Researcher: What is the target, and where does the binder sit?

Modeller: It is a DUF2480 family protein from Bacteroidota, possibly just one domain of it. The binder, a nanobody, sits where a strand and its neighbouring loops meet helical segments. Both the structures and the outcomes here are computed, not measured.

Researcher: The target sequence is: MEASKNETKGEIRNRVDESGLLQLDLDRISEIRCVELDFTKWLWKGLVVKERDFRKNLEELDVDIYKGLGVGLCCTDEAIVPDWAWMLIASKLSVAEFVVVGGIKSAELEALKRAIENLPIDDYLDRKVVVRGCANSGGAETLVQIQQKLQPVVSSLMFGESCSTVPVYKKAKRKE

The starting nanobody is: EVQLVESGGGLVQAGGSLRLSCVASGITIKDNFLAWYRQPPGNERDWVATIYTGNIRYADSVKGRFTVSRDNAKNTLYLQMNSLEPEDTATYYCWDNKEFIWGQGTLVTVSS

A model of the two together, with the target as the first chain:
Amino acid sequence: MEASKNETKGEIRNRVDESGLLQLDLDRISEIRCVELDFTKWLWKGLVVKERDFRKNLEELDVDIYKGLGVGLCCTDEAIVPDWAWMLIASKLSVAEFVVVGGIKSAELEALKRAIENLPIDDYLDRKVVVRGCANSGGAETLVQIQQKLQPVVSSLMFGESCSTVPVYKKAKRKE
Amino acid sequence: EVQLVESGGGLVQAGGSLRLSCVASGITIKDNFLAWYRQPPGNERDWVATIYTGNIRYADSVKGRFTVSRDNAKNTLYLQMNSLEPEDTATYYCWDNKEFIWGQGTLVTVSS
């Protein structure tokens, strides 16, 4: 995969304020769009997987429309879905960017996790960073993930708005 | 009851334009993953276009000629077809990812 062009790097780094503070917006770091695939209607009476009917519905699905998307698989909580059925539907969706169980929210969480994992950490070396984002943050799990990803390389890490932040970490240089 | 109803098909000369509509009832199409398909006479159904939120994808054979849009207030998905060719002759269907339902289709015939 080729290196990103200069225009994409402006997303967060061009938002450096007068103090040299980089803002990392969790609502904007994922480029992967997500969709839900609820297969409840493929089940007999909405509850039971019958292999023949399940395979037929899956064969009739044009899986290529999911290419490049994060797919969140779900069905009603009342259904008994055998282990093989999960593997089968996931296998047929291999064209998707990824497949997870848990519907749209689980897919969006996975996309955010991947975006955090792939952050270009060299861009944050010795920088002051503010992490923000509430709508798509994924909650505590992704906040901990980004803290663990960034703290080894930044000079300070904060959460919140530029003028109303909560300090999380400030690099100490006393011994080394 | 959940239904998708296509309309706007008809006979048009090559190079002409048509606008198809897909009206949903019993479901809300806002933010749903929706698609247009077409079935040429005697052939299998082919994917034409997909819309999910603001992301629209087109089959290569229709790129630049077809445009998908959505009117959430009217609960309607549209397909604007320009520069029609005889190979575009087909019954056009809309499809919904949430309920896995098809419309009844609308026939488009492009004469040479």

Modeller: Numbering runs sequentially along each chain, with no antibody scheme. The site includes target R33 to D38, K41, W42 and most of L61 to L69. Each mutant is built on, and compared with, the best design so far, the incumbent.

Researcher: Binder W95, in CDR3, rests against target L61 and I65. Is binding diminished in the W95R mutant?

Modeller: Yes, predicted binding is greatly diminished. No reliable pose emerges, probably because a charged side chain is a poor substitute for a broad ring against these aliphatic residues.

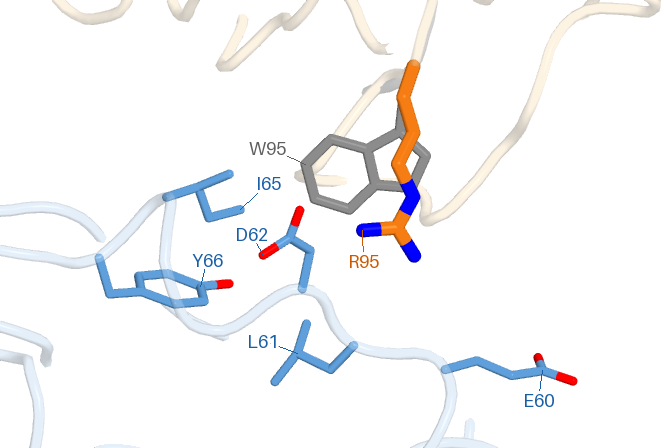
W95R near target L61, D62 and I65, with the old side chain gray, the new one orange and target residues blue. In every panel, a dashed line is a polar contact in that particular model; the text goes by what most predictions agree on, which may be fewer bonds.

Researcher: Binder F33 in CDR1 touches target V35, I65, Y66 and L69. Y52 in CDR2 touches C34 and V35 and hydrogen-bonds to the C34 backbone, while F100 in CDR3 meets L37, D38, W42 and L61. Where does F33W/Y52L/F100H land relative to the incumbent?

Modeller: Far below it in the predictions, with no dependable pose. Added bulk at 33, a lost hydroxyl at 52 and a more polar ring at 100 could each contribute, but their effects cannot be separated.

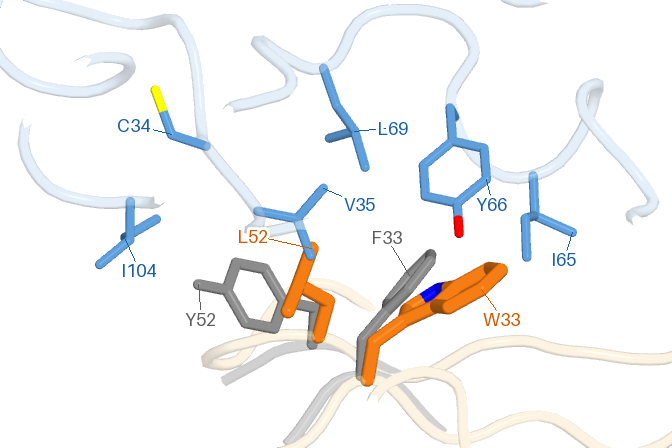
F33W/Y52L overlaid on the earlier design's pose, near target C34, V35, I65 and Y66.

Researcher: Binder R57, in CDR2, hydrogen-bonds to the backbone of target K67. Does R57H disrupt association?

Modeller: Yes, predicted association is weaker, and the pose is uncertain. Histidine may be too short to reach that backbone.

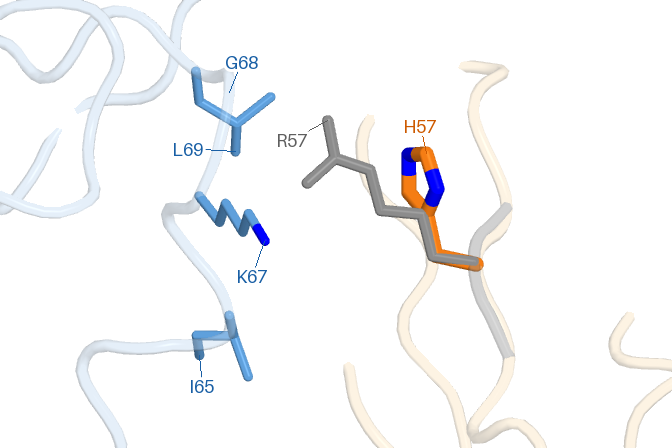
R57H overlaid on the earlier design's pose, near target K67, G68 and L69.

Researcher: Could F100Y alone, at the binder ring touching target L37, D38, W42 and L61, weaken the interaction?

Modeller: Yes, it likely weakens it greatly. The model cannot place the mutant confidently. A hydroxyl may be awkward to accommodate in this largely nonpolar patch.

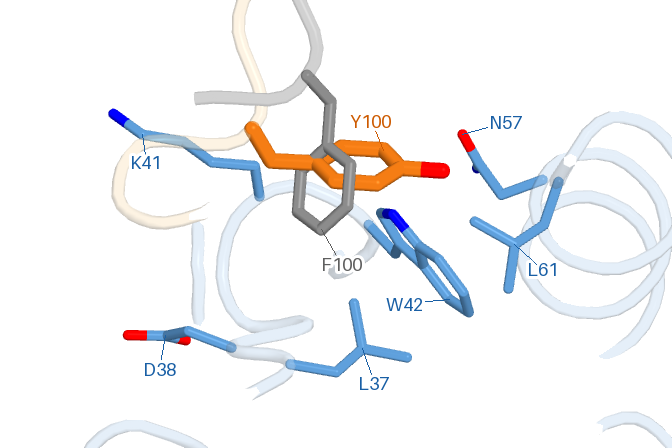
F100Y near target L37, D38, W42 and L61.

Researcher: Binder N97, in CDR3, hydrogen-bonds to the target's E36 backbone and to Y66, which it also lies against. Does N97D leave affinity intact?

Modeller: No, predicted affinity drops steeply, and no clear pose remains. Aspartate keeps the shape but cannot donate a side-chain hydrogen bond, and it brings negative charge near target E36. Either could explain the loss.

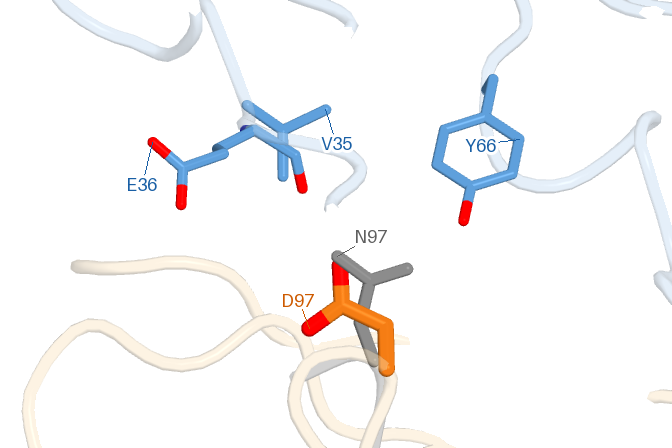
N97D overlaid on the earlier design's pose, near target V35, E36 and Y66.

Researcher: Binder Y52, R57 and N97 hydrogen-bond to the target backbone at C34, K67 and E36, respectively. After Y52F/R57G/N97P, does the nanobody bind more or less avidly?

Modeller: Much less avidly, the predictions suggest, with no settled pose. All the replacements remove polar side-chain groups, a plausible cause, though none can be singled out.

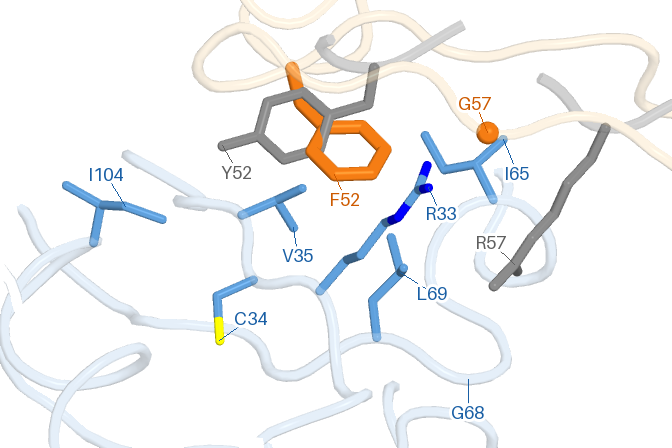
Y52F/R57G near target C34, V35, G68 and L69.

Researcher: Binder T53, in CDR2, has no consistent contact with the target. Is binding diminished in T53Y?

Modeller: No, predicted binding is about the same. Tyrosine finds no steady partner either, which may be why it matters so little. The incumbent keeps T53.

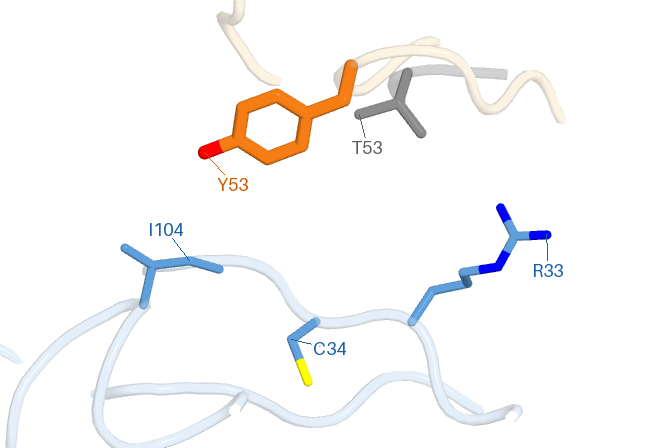
T53Y near target R33, C34 and I104.

Researcher: Where does R57N land, replacing the binder arginine that bonds to the target's K67 backbone?

Modeller: Far below the incumbent in predicted binding, and without a trustworthy pose. Asparagine and histidine can both donate hydrogen bonds, so arginine's reach or charge may be what counts.

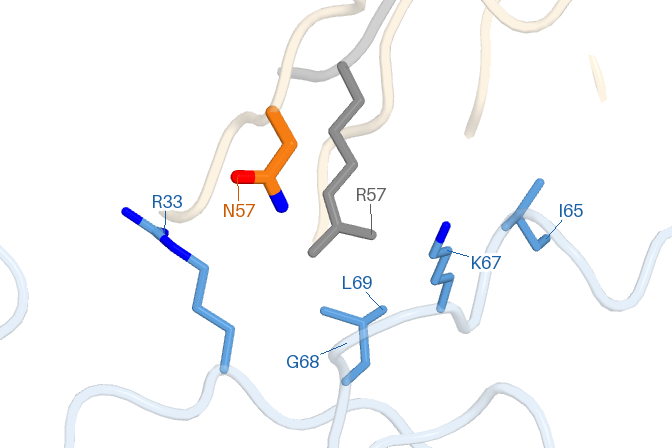
R57N near target I65, K67, G68 and L69.

Researcher: Does N97R, replacing the binder amide between target E36 and Y66, disrupt association?

Modeller: Yes, predicted association is severely disrupted, leaving no credible pose. With both charges faring poorly here, I infer that the spot suits a compact, neutral hydrogen-bonding group.

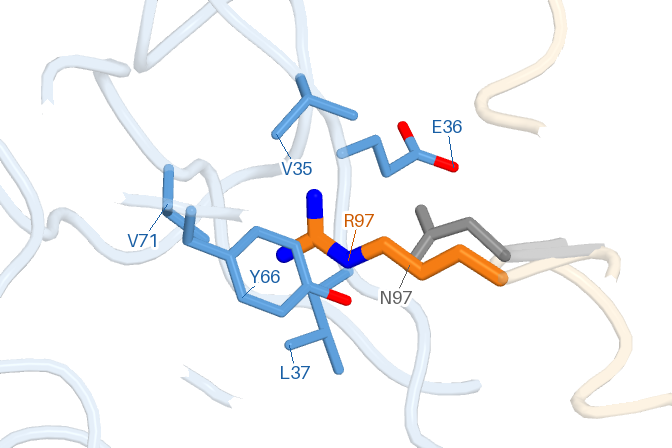
N97R overlaid on the earlier design's pose, near target E36, L37 and Y66.

Researcher: Binder N55, in CDR2, lies against target R33. Could N55Y weaken the interaction?

Modeller: Unlikely; it should strengthen it. Tyrosine keeps the R33 contact and also reaches target L69, probably because its ring offers a broad face to both arginine and leucine. This mutant becomes the incumbent.

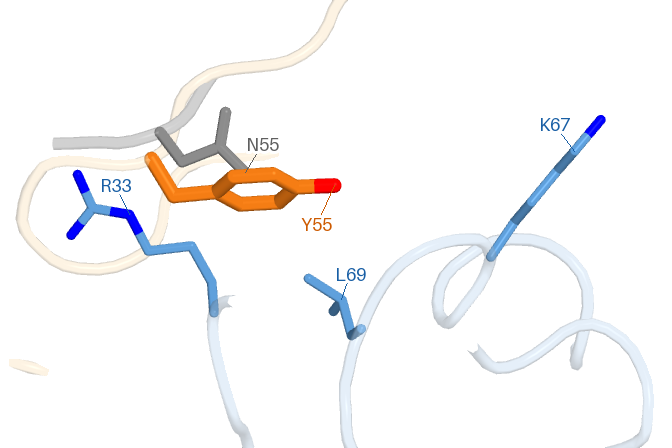
N55Y near target R33, K67 and L69.

Researcher: Binder I56, next along the loop, makes no lasting target contact. Does I56L leave affinity intact?

Modeller: Predicted affinity actually increases, so L56 is carried forward. Leucine makes no lasting contact either, and the contacts do not explain the gain.

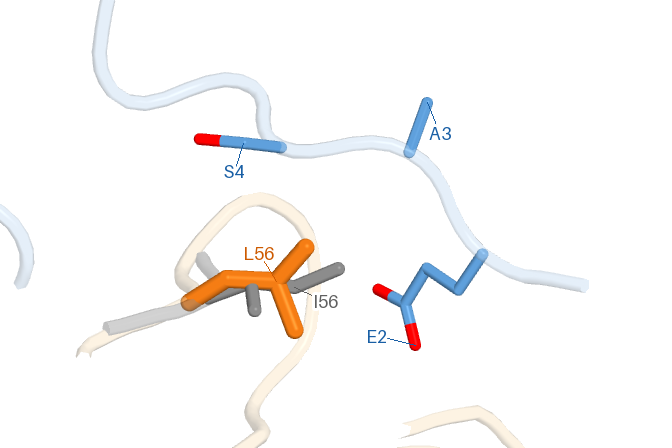
I56L with target E2, A3 and S4.

Researcher: The backbone of binder G54, in CDR2, hydrogen-bonds to target R33. After G54A, is binding more or less avid?

Modeller: Less avid, going by the model. Binder F33 picks up a contact with target Y66, but position 54 loses its bond to R33. A methyl group may shift the loop while offering arginine nothing in return. G54 stays.

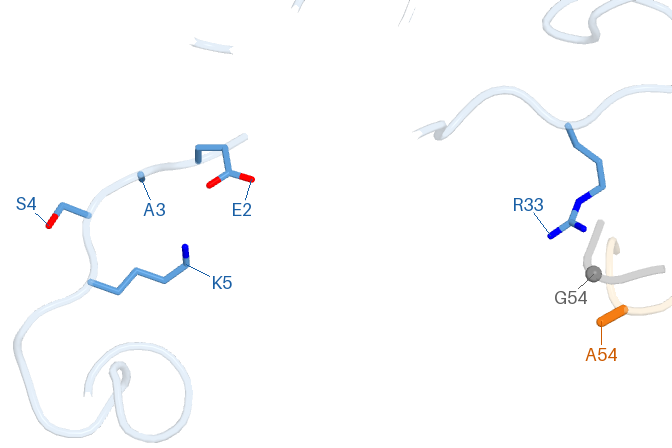
G54A with target R33 and E2 to K5.

Researcher: In the incumbent, binder F33 touches target V35, I65 and L69, T50 in CDR2 only grazes I65, and G54 has that backbone bond to R33. Is binding diminished in F33L/T50S/G54D?

Modeller: No, it is predicted to be enhanced, and this mutant becomes the incumbent. Binder L33 sits against target V35, I65 and Y66, S50 settles against I65, and D54 forms a salt bridge with R33. Binder R57 also now lies along target K67. Closer packing and charge pairing are both plausible reasons, but no single replacement can take the credit.

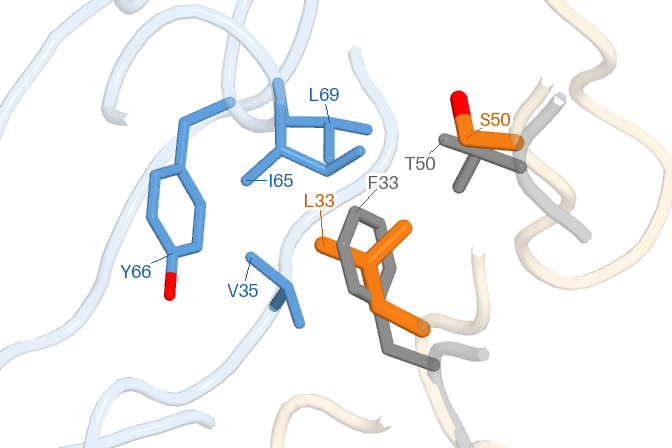
F33L/T50S near target V35, I65, Y66 and L69.

Researcher: Binder F100 now contacts target L37, W42 and L61. Where does F100Y land on this background?

Modeller: Below the incumbent in the predictions. Tyrosine hydrogen-bonds to the target's D38 backbone and touches K41, W42 and L61, but leaves L37. Binder L33 also loses target V35, and N97 loses both its bond and its packing with Y66. Accommodating the hydroxyl seems to cost more than its bond returns, which would also fit the earlier F100Y result.

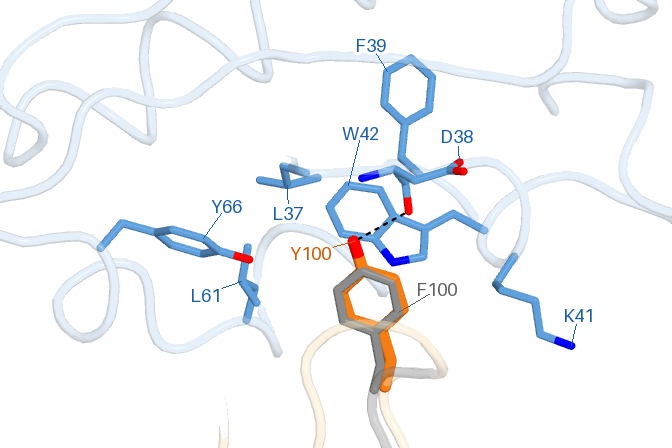
F100Y near target L37, D38, K41, W42 and L61.

Researcher: Binder L33 nestles against target V35, I65 and Y66. Does L33Y disrupt association?

Modeller: Yes, predicted association suffers badly. Tyrosine touches V35, I65 and L69 and bonds to the I65 backbone, and binder K98 gains a salt bridge with target E36. But binder Y55 loses its bond to the target's K67 backbone, R57 its packing against K67, and N97 its bond to Y66. The larger, hydroxyl-bearing side chain probably nudges the surrounding interface out of place.

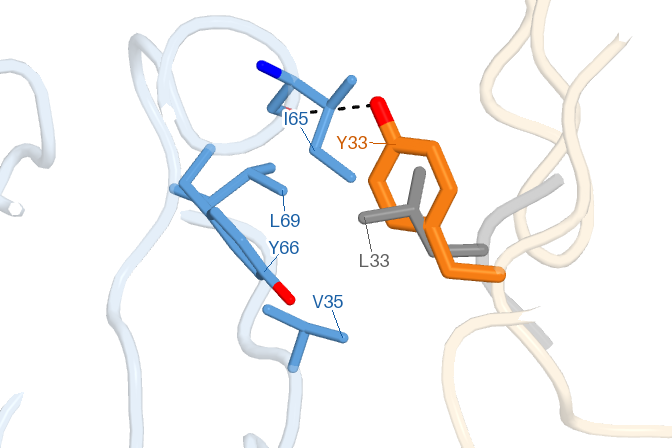
L33Y near target V35, I65, Y66 and L69.

Researcher: In the incumbent, binder Y55 covers target R33, G68 and L69 and bonds to the K67 backbone. Could Y55R weaken the interaction?

Modeller: Yes, it likely weakens it a great deal. Arginine keeps the K67 bond and the L69 contact but gives up R33 and G68. Binder T53 gains a hydrogen bond to target R33, while R57 stops packing against K67. Losing the ring is a likely cause, perhaps compounded by positive charge near R33.

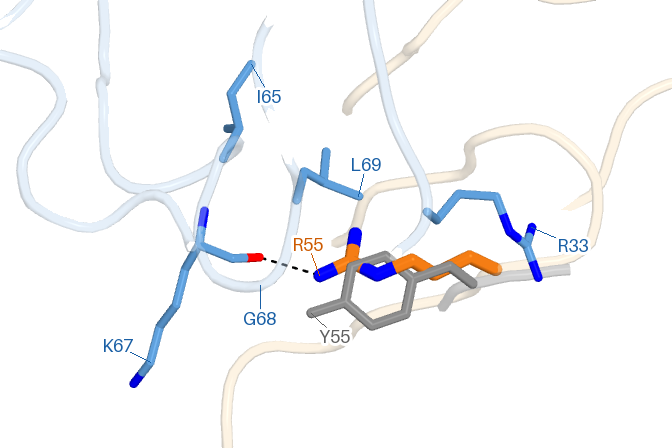
Y55R near target R33, K67, G68 and L69.

Researcher: Does Y55N, returning that same binder ring to the original asparagine, leave affinity intact?

Modeller: No, predicted affinity falls sharply, and the pose becomes unreliable. Asparagine is uncharged, so this supports the idea that the ring's coverage from target R33 to L69 matters in itself.

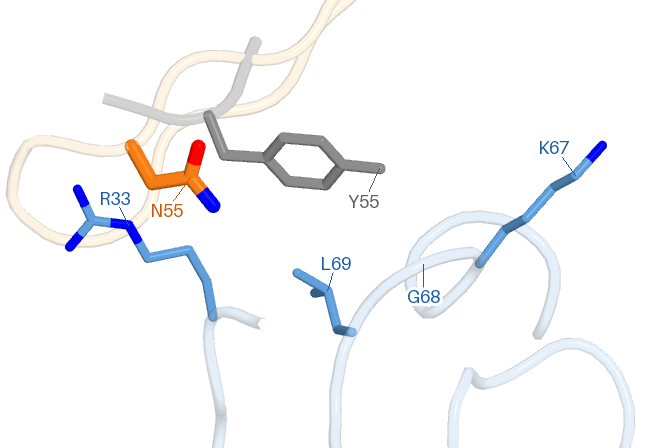
Y55N near target R33, K67, G68 and L69.

Researcher: Which design is best overall?

Modeller: The one carrying F33L/T50S/G54D/N55Y/I56L. It is predicted to bind far better than the start, with a confidently modelled interface.

Its sequence is: EVQLVESGGGLVQAGGSLRLSCVASGITIKDNLLAWYRQPPGNERDWVASIYTDYLRYADSVKGRFTVSRDNAKNTLYLQMNSLEPEDTATYYCWDNKEFIWGQGTLVTVSS

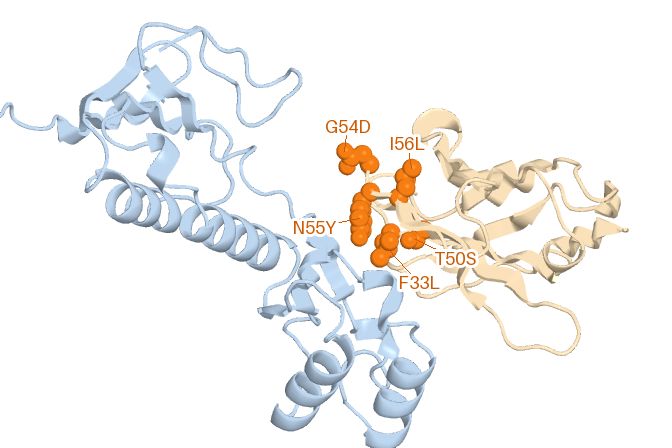
The final complex, with the target pale blue, the binder pale orange and side chains that differ from the start shown as orange spheres.

Researcher: So what does this target want from a binder?

Modeller: The predictions favor nonpolar packing around target I65, L61 and V35, edged by well-placed hydrogen bonds. In CDR3, that means binder W95 against target L61 and I65, F100 against L37, W42 and L61, and a neutral N97 bonding to the E36 backbone and Y66.

In CDR2, they favor an aromatic Y55 spanning target R33 to L69, and a long R57, which in the final model lies along K67 and bonds to the D64 backbone. Leucine at binder 56 is preferred to isoleucine for reasons that remain unclear. Binder L33 and a small S50 against target I65, with an acidic D54 facing R33, are supported as a set.

Other contacts are modelled but never tested alone: binder Y52 with the target's C34 backbone, E99 with K41, and framework Y37 and W47 with D62 and I65, respectively.

The predictions argue against arginine at binder 95, either charge at 97, shorter side chains at 57, alanine at 54, losing the ring at 55, and tyrosine at 33 or 100. Those tyrosines suggest that a new hydrogen bond is worth little here if it unsettles the contacts around it.